# Mutating a minibinder against 6-phospho 3-hexuloisomerase

Our target is bacterial 6-phospho 3-hexuloisomerase: METSQYLSEVIKELQFVPQLISDTESEQLIHSIAAANKVFVAGAGRSGFMIRSLAMRLMHMGIQAYVVGETVTPGLSEGDLLIIGSGSGETKSLASMADKAKKLGASLALLTTSPESTIGKLADIIVKLPGAPKDPSNKNYQTIQPMGSLFEQTLLLYGDALVLRTMKLRKLTSESMYGQHANLE

We start from this minibinder: RLTEREFQRQLEALLKRTVRELDGAQAEYRRDKSITARDLTRANKDIETRANAEEQALKARYQ

Here is the predicted structure of the unmutated complex.
Amino acid sequence: METSQYLSEVIKELQFVPQLISDTESEQLIHSIAAANKVFVAGAGRSGFMIRSLAMRLMHMGIQAYVVGETVTPGLSEGDLLIIGSGSGETKSLASMADKAKKLGASLALLTTSPESTIGKLADIIVKLPGAPKDPSNKNYQTIQPMGSLFEQTLLLYGDALVLRTMKLRKLTSESMYGQHANLE
Amino acid sequence: RLTEREFQRQLEALLKRTVRELDGAQAEYRRDKSITARDLTRANKDIETRANAEEQALKARYQ
Repeated sequence: METSQYLSEVIKELQFVPQLISDTESEQLIHSIAAANKVFVAGAGRSGFMIRSLAMRLMHMGIQAYVVGETVTPGLSEGDLLIIGSGSGETKSLASMADKAKKLGASLALLTTSPESTIGKLADIIVKLPGAPKDPSNKNYQTIQPMGSLFEQTLLLYGDALVLRTMKLRKLTSESMYGQHANLE
Repeated sequence: RLTEREFQRQLEALLKRTVRELDGAQAEYRRDKSITARDLTRANKDIETRANAEEQALKARYQ
């Protein structure tokens, strides 16, 4: 199977994602983003890259969004939101970060395949995303991809869909967003 | 049994009600000092659980 055929298989796996997304969970996340003073994002490995893409789009919309690890954490306080992207919800560094955020009085959102995880138990908002963990007992969805690739792809695409919904609610367009930033050249 | 239009209308109404419940829980937390941060998190999780159940019921009627 050549690269283009593998890409076709990846797209086929992603075609089932929309029916697994909750609009009520998504709207709660959008509301929490809108209500927050500042938004911080965090994730490990490739999930970290995908959640950073969301932070960039939030910034393009004029939201104060930051990536943990590039910004000193002393800026997180009550009234802020921490968004964690973690397939397992068990990554120890992220769980420690979540606990600290809650102790500072921040709200916590988790994008995960595992709502009942350690981080999930701390979260105010959980968005359940598909992306089959390695657990064989989770047979609802099959993937040919290694590790958490399907979850990571879902995280990126979900973030883009969330931005489109947020733009609609705020009556923004791509040109409006571009013009706002271009004026600061 | 629901049409596409009826499904979308009822889904939008559900989304708006859910946001209002979140606002209500936050307002009570700010107003009533006996409500802890843990209580607010539990209220938010309860709101999410009910909203998810209503969404699934609505999707089942749309089929």

Every structure and binding effect we discuss is computed, and none is measured.

## 1. T18→Q and A37→W

We begin with T18→Q in the binder's first helix and A37→W in its second. Neither original residue keeps a steady hold on the target.

This candidate ranks far higher and becomes the incumbent, the design we build on until another beats it. Q18 lies against target T24, hydrogen-bonding to its backbone and to target Q28, while W37 only grazes the target. Binder T41 loses its bond to target D124. Glutamine's longer reach may help, but we cannot divide the credit.

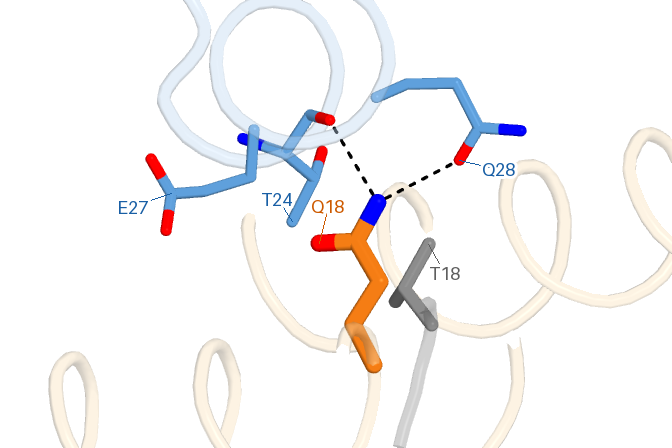
T18→Q, old side chain gray and new orange, with target T24, E27 and Q28 in blue. Here and below, any dashes link polar atoms that lie close in one sampled model; the discussion ignores those that don't recur across predictions.

## 2. L22→I and A51→L

Next come L22→I and A51→L. The first-helix leucine rests on target Q28 and H31, the second-helix alanine on target T24.

Predicted binding is far weaker, and the binder cannot be placed reliably. Isoleucine's branching may fit poorly, or leucine may crowd the alanine's spot.

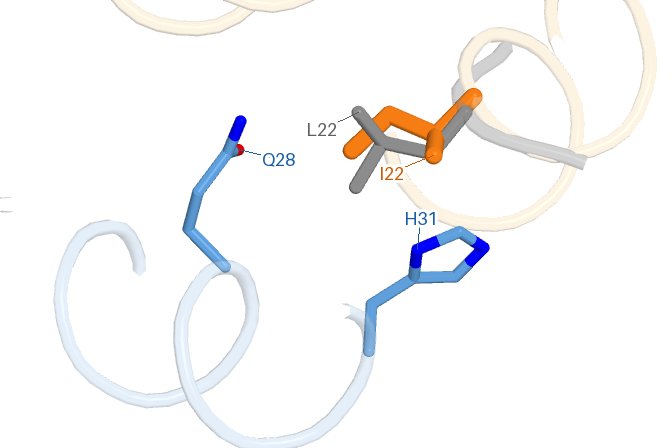
L22→I overlaid on the earlier pose, with target Q28 and H31.

## 3. V19→N and L22→Q

What about a more polar first helix? V19→N replaces a valine that brushes target E27, and L22→Q replaces the leucine on target Q28 and H31.

The ranking hardly moves. N19 hydrogen-bonds to target E27, and Q22 to target Q28 and H31, but binder Q18 and N44 lose their bonds to Q28. Perhaps gains and losses cancel.

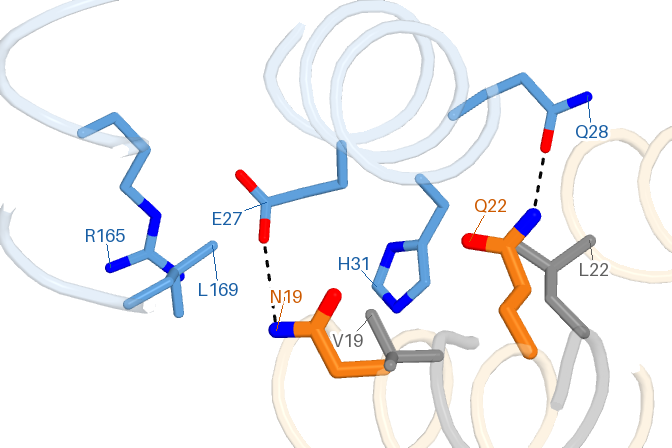
V19→N and L22→Q with target E27, Q28, H31, R165 and L169.

## 4. Q18→N and E48→D

Q18→N and E48→D each remove a carbon. Q18 bonds to target T24 and Q28; E48, on the second helix, leans on Q28 near negatively charged target E25.

The predicted effect is strongly negative. Both new residues hydrogen-bond to target Q28, but N18 loses T24, and binder L22 and N44 lose contacts with Q28. Reach seems to matter at one or both positions.

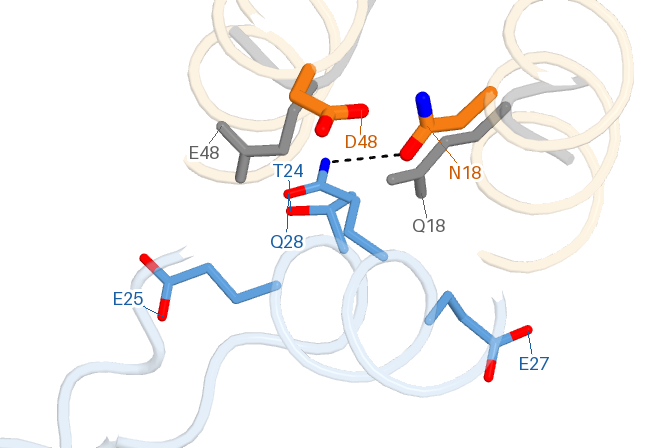
Q18→N and E48→D with target T24, E25, E27 and Q28.

## 5. V19→D

Now take V19→D, at the valine that lightly touches target E27.

This ranks far worse, with no dependable bound arrangement. Since similarly sized asparagine is tolerated in candidate 3, repulsion between aspartate and E27 is a plausible cause.

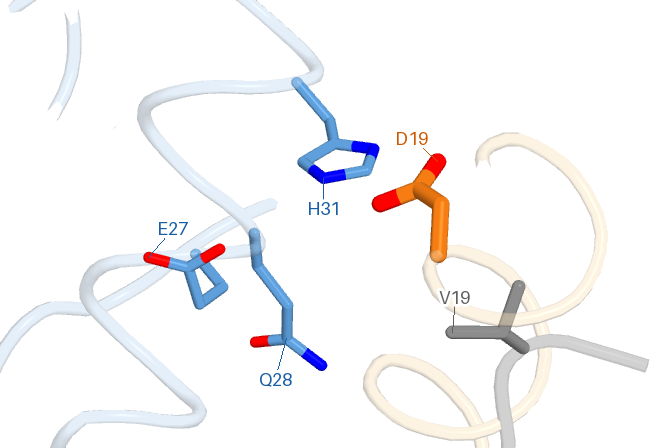
V19→D with target E27, Q28 and H31.

## 6. L15→P

L15→P changes a first-helix leucine that nestles against target D23, T24 and E27.

The candidate is predicted to bind far worse, and its placement is uncertain. Proline lacks the backbone hydrogen a helix needs, so it probably distorts the helix besides removing leucine's packing.

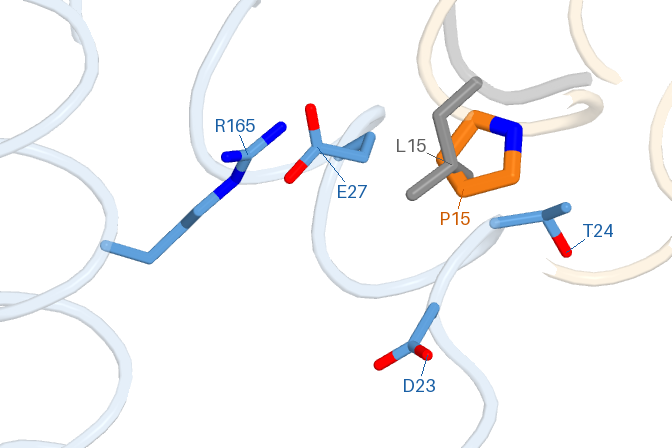
L15→P with target D23, T24, E27 and R165.

## 7. L11→W and L15→A

Here L11→W enlarges a first-helix residue resting on target D23, while L15→A trims the leucine on target D23, T24 and E27.

The pair ranks far lower and yields no trustworthy complex. Alanine may leave a gap, or tryptophan may intrude; we cannot tell which.

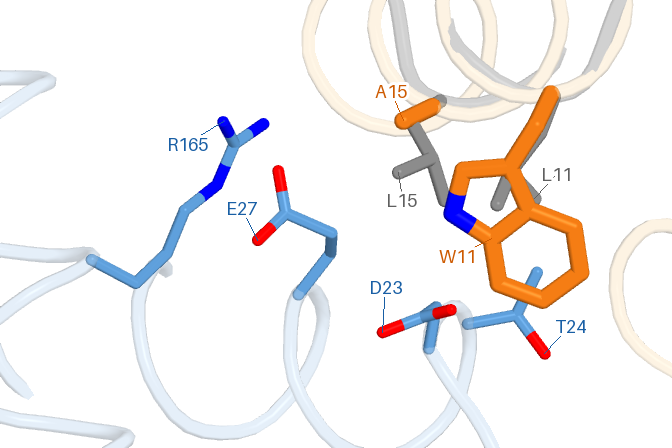
L11→W and L15→A overlaid on the earlier pose, with target D23, T24, E27 and R165.

## 8. T49→E and E55→Y

On the second helix we have T49→E and E55→Y. T49 has no lasting target contact. E55 hydrogen-bonds to target S22, T24 and the backbone of D23 and T24, close to D23's like charge.

Predicted binding is about the same. E49 stays uninvolved, while Y55 covers the same stretch and bonds to the backbone of target I21 and D23. Relief from repulsion may offset contacts lost along the first helix.

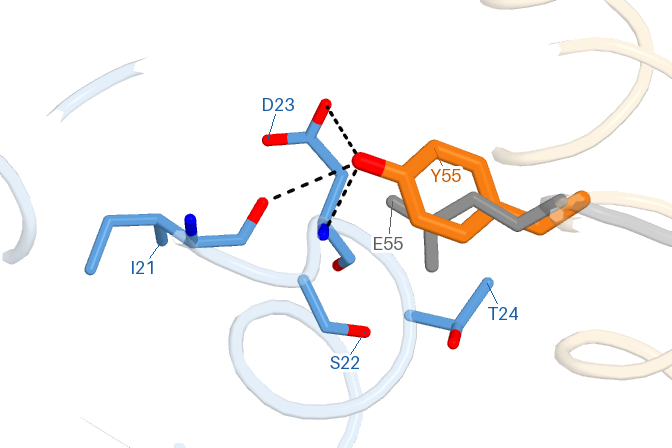
E55→Y with target I21, S22, D23 and T24.

## 9. L15→F

With L15→F, an aromatic ring replaces the leucine against target D23, T24 and E27.

We get much weaker predicted binding and no reliable placement. Alongside the proline and alanine candidates, this suggests that the site wants leucine's shape, beyond mere hydrophobicity.

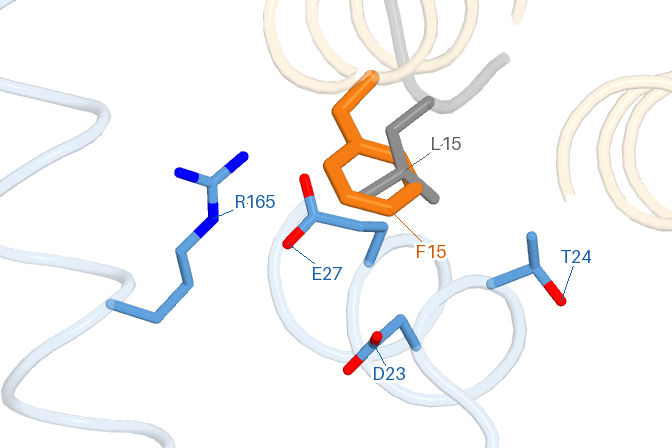
L15→F with target D23, T24, E27 and R165.

## 10. Y29→A and E55→Y

Y29→A removes a first-helix ring that skims target E78, and E55→Y again replaces the glutamate bonded along target S22 to T24.

This combination ranks far worse, without a credible pose. Because Y55 is tolerated in candidate 8, suspicion falls on Y29→A, though it is never tested alone and its faint contact does not explain the drop.

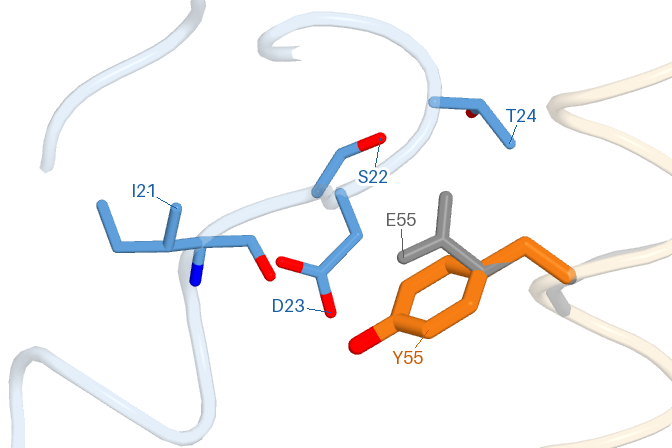
E55→Y overlaid on the earlier pose, with target I21, S22, D23 and T24.

## 11. N52→S

Consider N52→S, which shortens a second-helix residue hydrogen-bonded to target S22 and T24.

The predicted effect is neutral. Serine only brushes T24, so those bonds appear dispensable, at least with a small polar replacement.

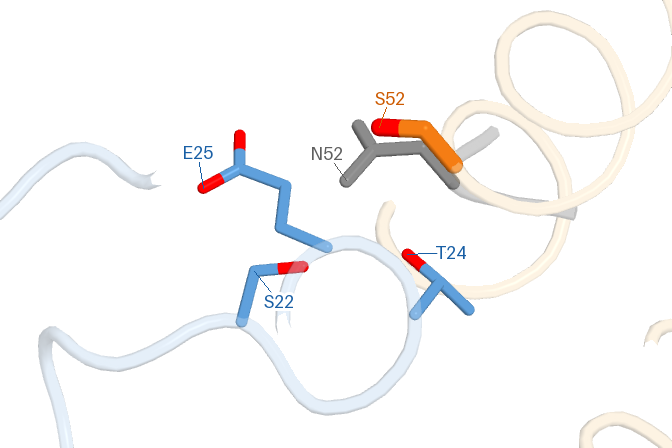
N52→S with target S22, T24 and E25.

## 12. Q26→I

Back on the first helix, Q26→I replaces a glutamine with no consistent target partner.

Predicted binding is stronger, and this becomes the incumbent. I26 settles on target H31 and A35, and binder W37 gains packing against target A35, A36 and G79. Added nonpolar contact probably outweighs the packing that binder L11, L14 and L15 give up.

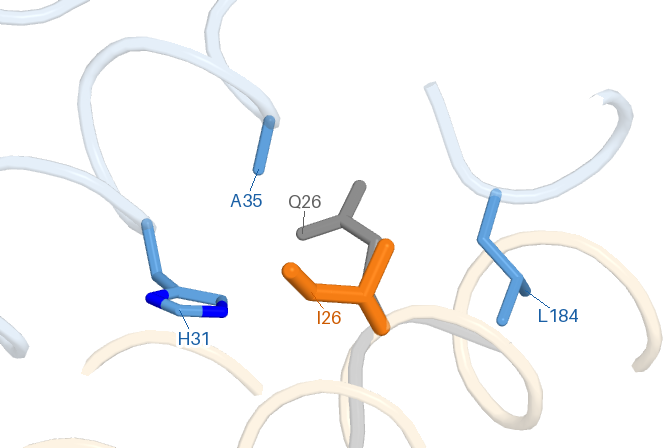
Q26→I, the old binder overlaid on the new pose, with target H31, A35 and L184.

## 13. N44→L

N44→L puts a hydrophobic side chain on the second helix, where asparagine just reaches target Q28 and S32.

It ranks far below the incumbent, and the bound geometry is unresolved. Leucine may suit these polar neighbors poorly, although such light contacts leave the size of the loss unexplained.

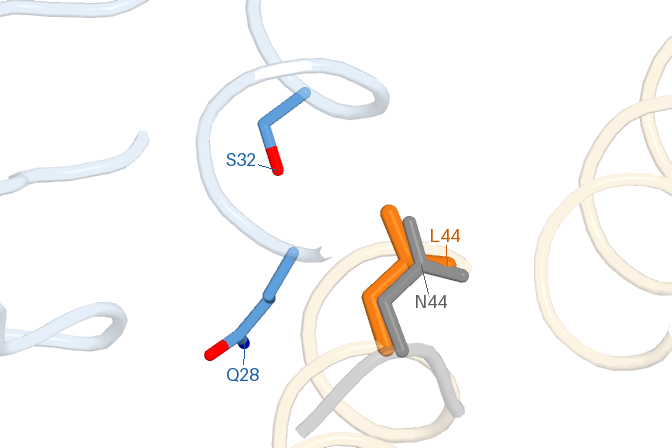
N44→L overlaid on the earlier pose, with target Q28 and S32.

## 14. L11→K

L11→K introduces a positive charge where leucine now only grazes target D23.

The rank is essentially unchanged, so the incumbent stays. K11 does form a salt bridge with that aspartate, but at the interface's edge, competition from water probably limits its worth.

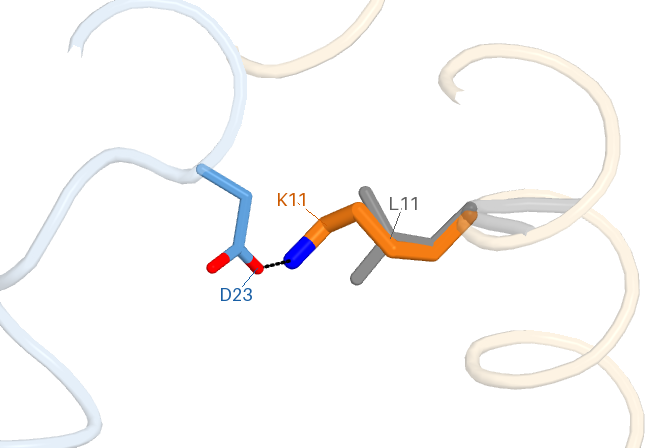
L11→K with target D23.

## 15. N44→L and K45→R

Now N44→L comes with its neighbor K45→R. N44 lightly contacts target Q28 and S32, and K45 skims target Q28, A123 and D124.

The predicted effect is strongly negative, with no convincing complex. N44→L does comparable damage alone, so we learn little about arginine.

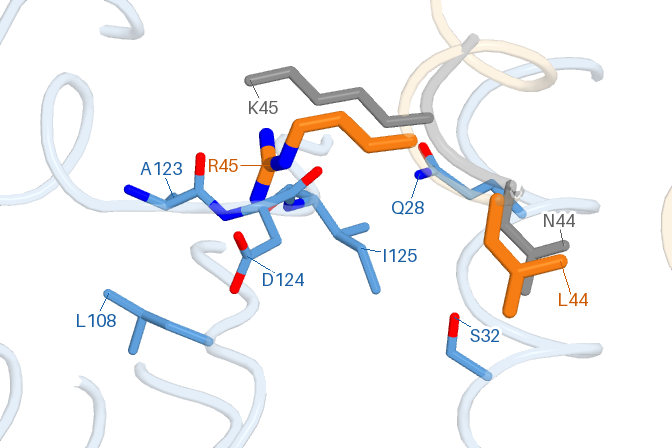
N44→L and K45→R overlaid on the earlier pose, with target Q28, S32, L108, A123, D124 and I125.

## 16. N52→I

N52→I swaps the asparagine bonded to target S22 and T24 for a branched hydrocarbon.

This candidate ranks lower. I52 lies against target E25 instead. Serine gives up the same bonds without penalty, so the likelier trouble is nonpolar bulk in a polar spot.

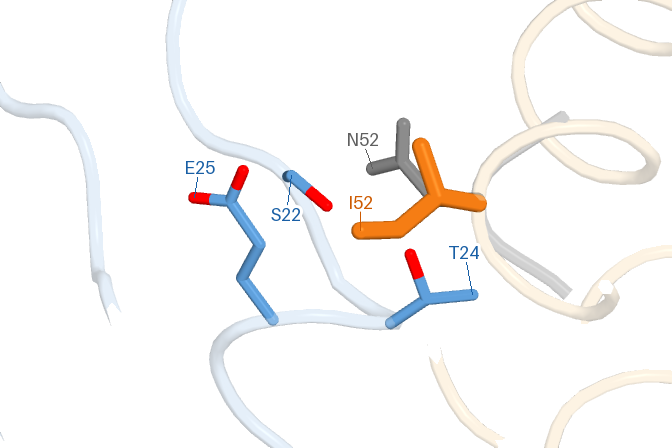
N52→I with target S22, T24 and E25.

## 17. E48→R

E48→R reverses the charge of a glutamate pressed against target Q28 and the likewise negative target E25.

It is predicted to bind worse. R48 contacts target Q28 and I125 and bonds to the backbone of target D124, but binder I26 loses target H31 and A35, and binder Q18 loses its packing on target T24. Arginine may shift the binder, costing more than the relieved repulsion returns.

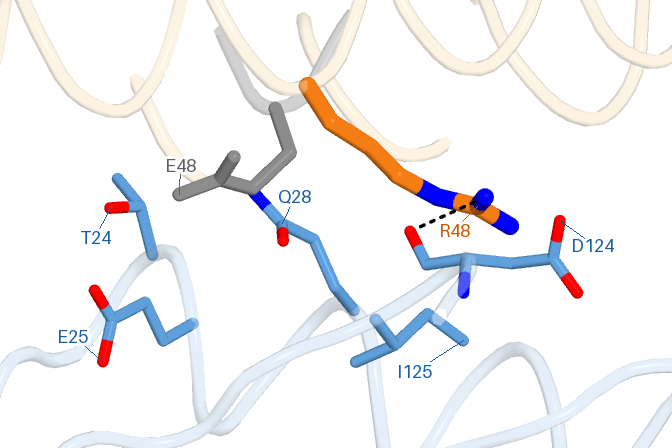
E48→R with target T24, E25, Q28, D124 and I125.

## What this target wants

Our best design is candidate 12, which carries T18→Q, Q26→I and A37→W and ranks far above the start: RLTEREFQRQLEALLKRQVRELDGAIAEYRRDKSITWRDLTRANKDIETRANAEEQALKARYQ

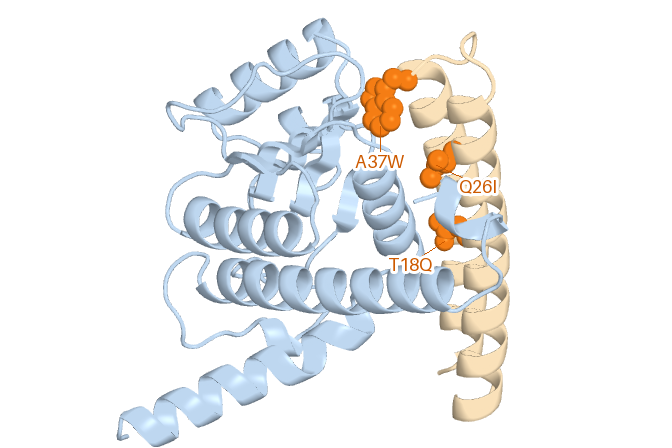
The final complex, target pale blue and binder pale orange, with mutated side chains as orange spheres.

On the binder's first helix, the predictions favor leucine at 15 against target D23 and T24, a long polar glutamine at 18 reaching T24's backbone, and nonpolar packing from L22 and I26 around target H31. On the second, they favor a design with bulky W37 near target A35, A36 and S107, asparagine at 44, and glutamate at 48 despite the nearby like charge. Target S22 to T24 suits a small polar residue at binder position 52 and a long hydrogen-bonding one at 55.

The predictions argue against replacing binder L15, and against aspartate at 19, leucine at 44, arginine at 48 or isoleucine at 52. Paired mutations also advise caution about removing Y29, shortening Q18 and E48, or combining L22→I with A51→L. Extra hydrogen bonds and salt bridges need not strengthen predicted binding, so weigh each new contact against what the rest of the interface loses.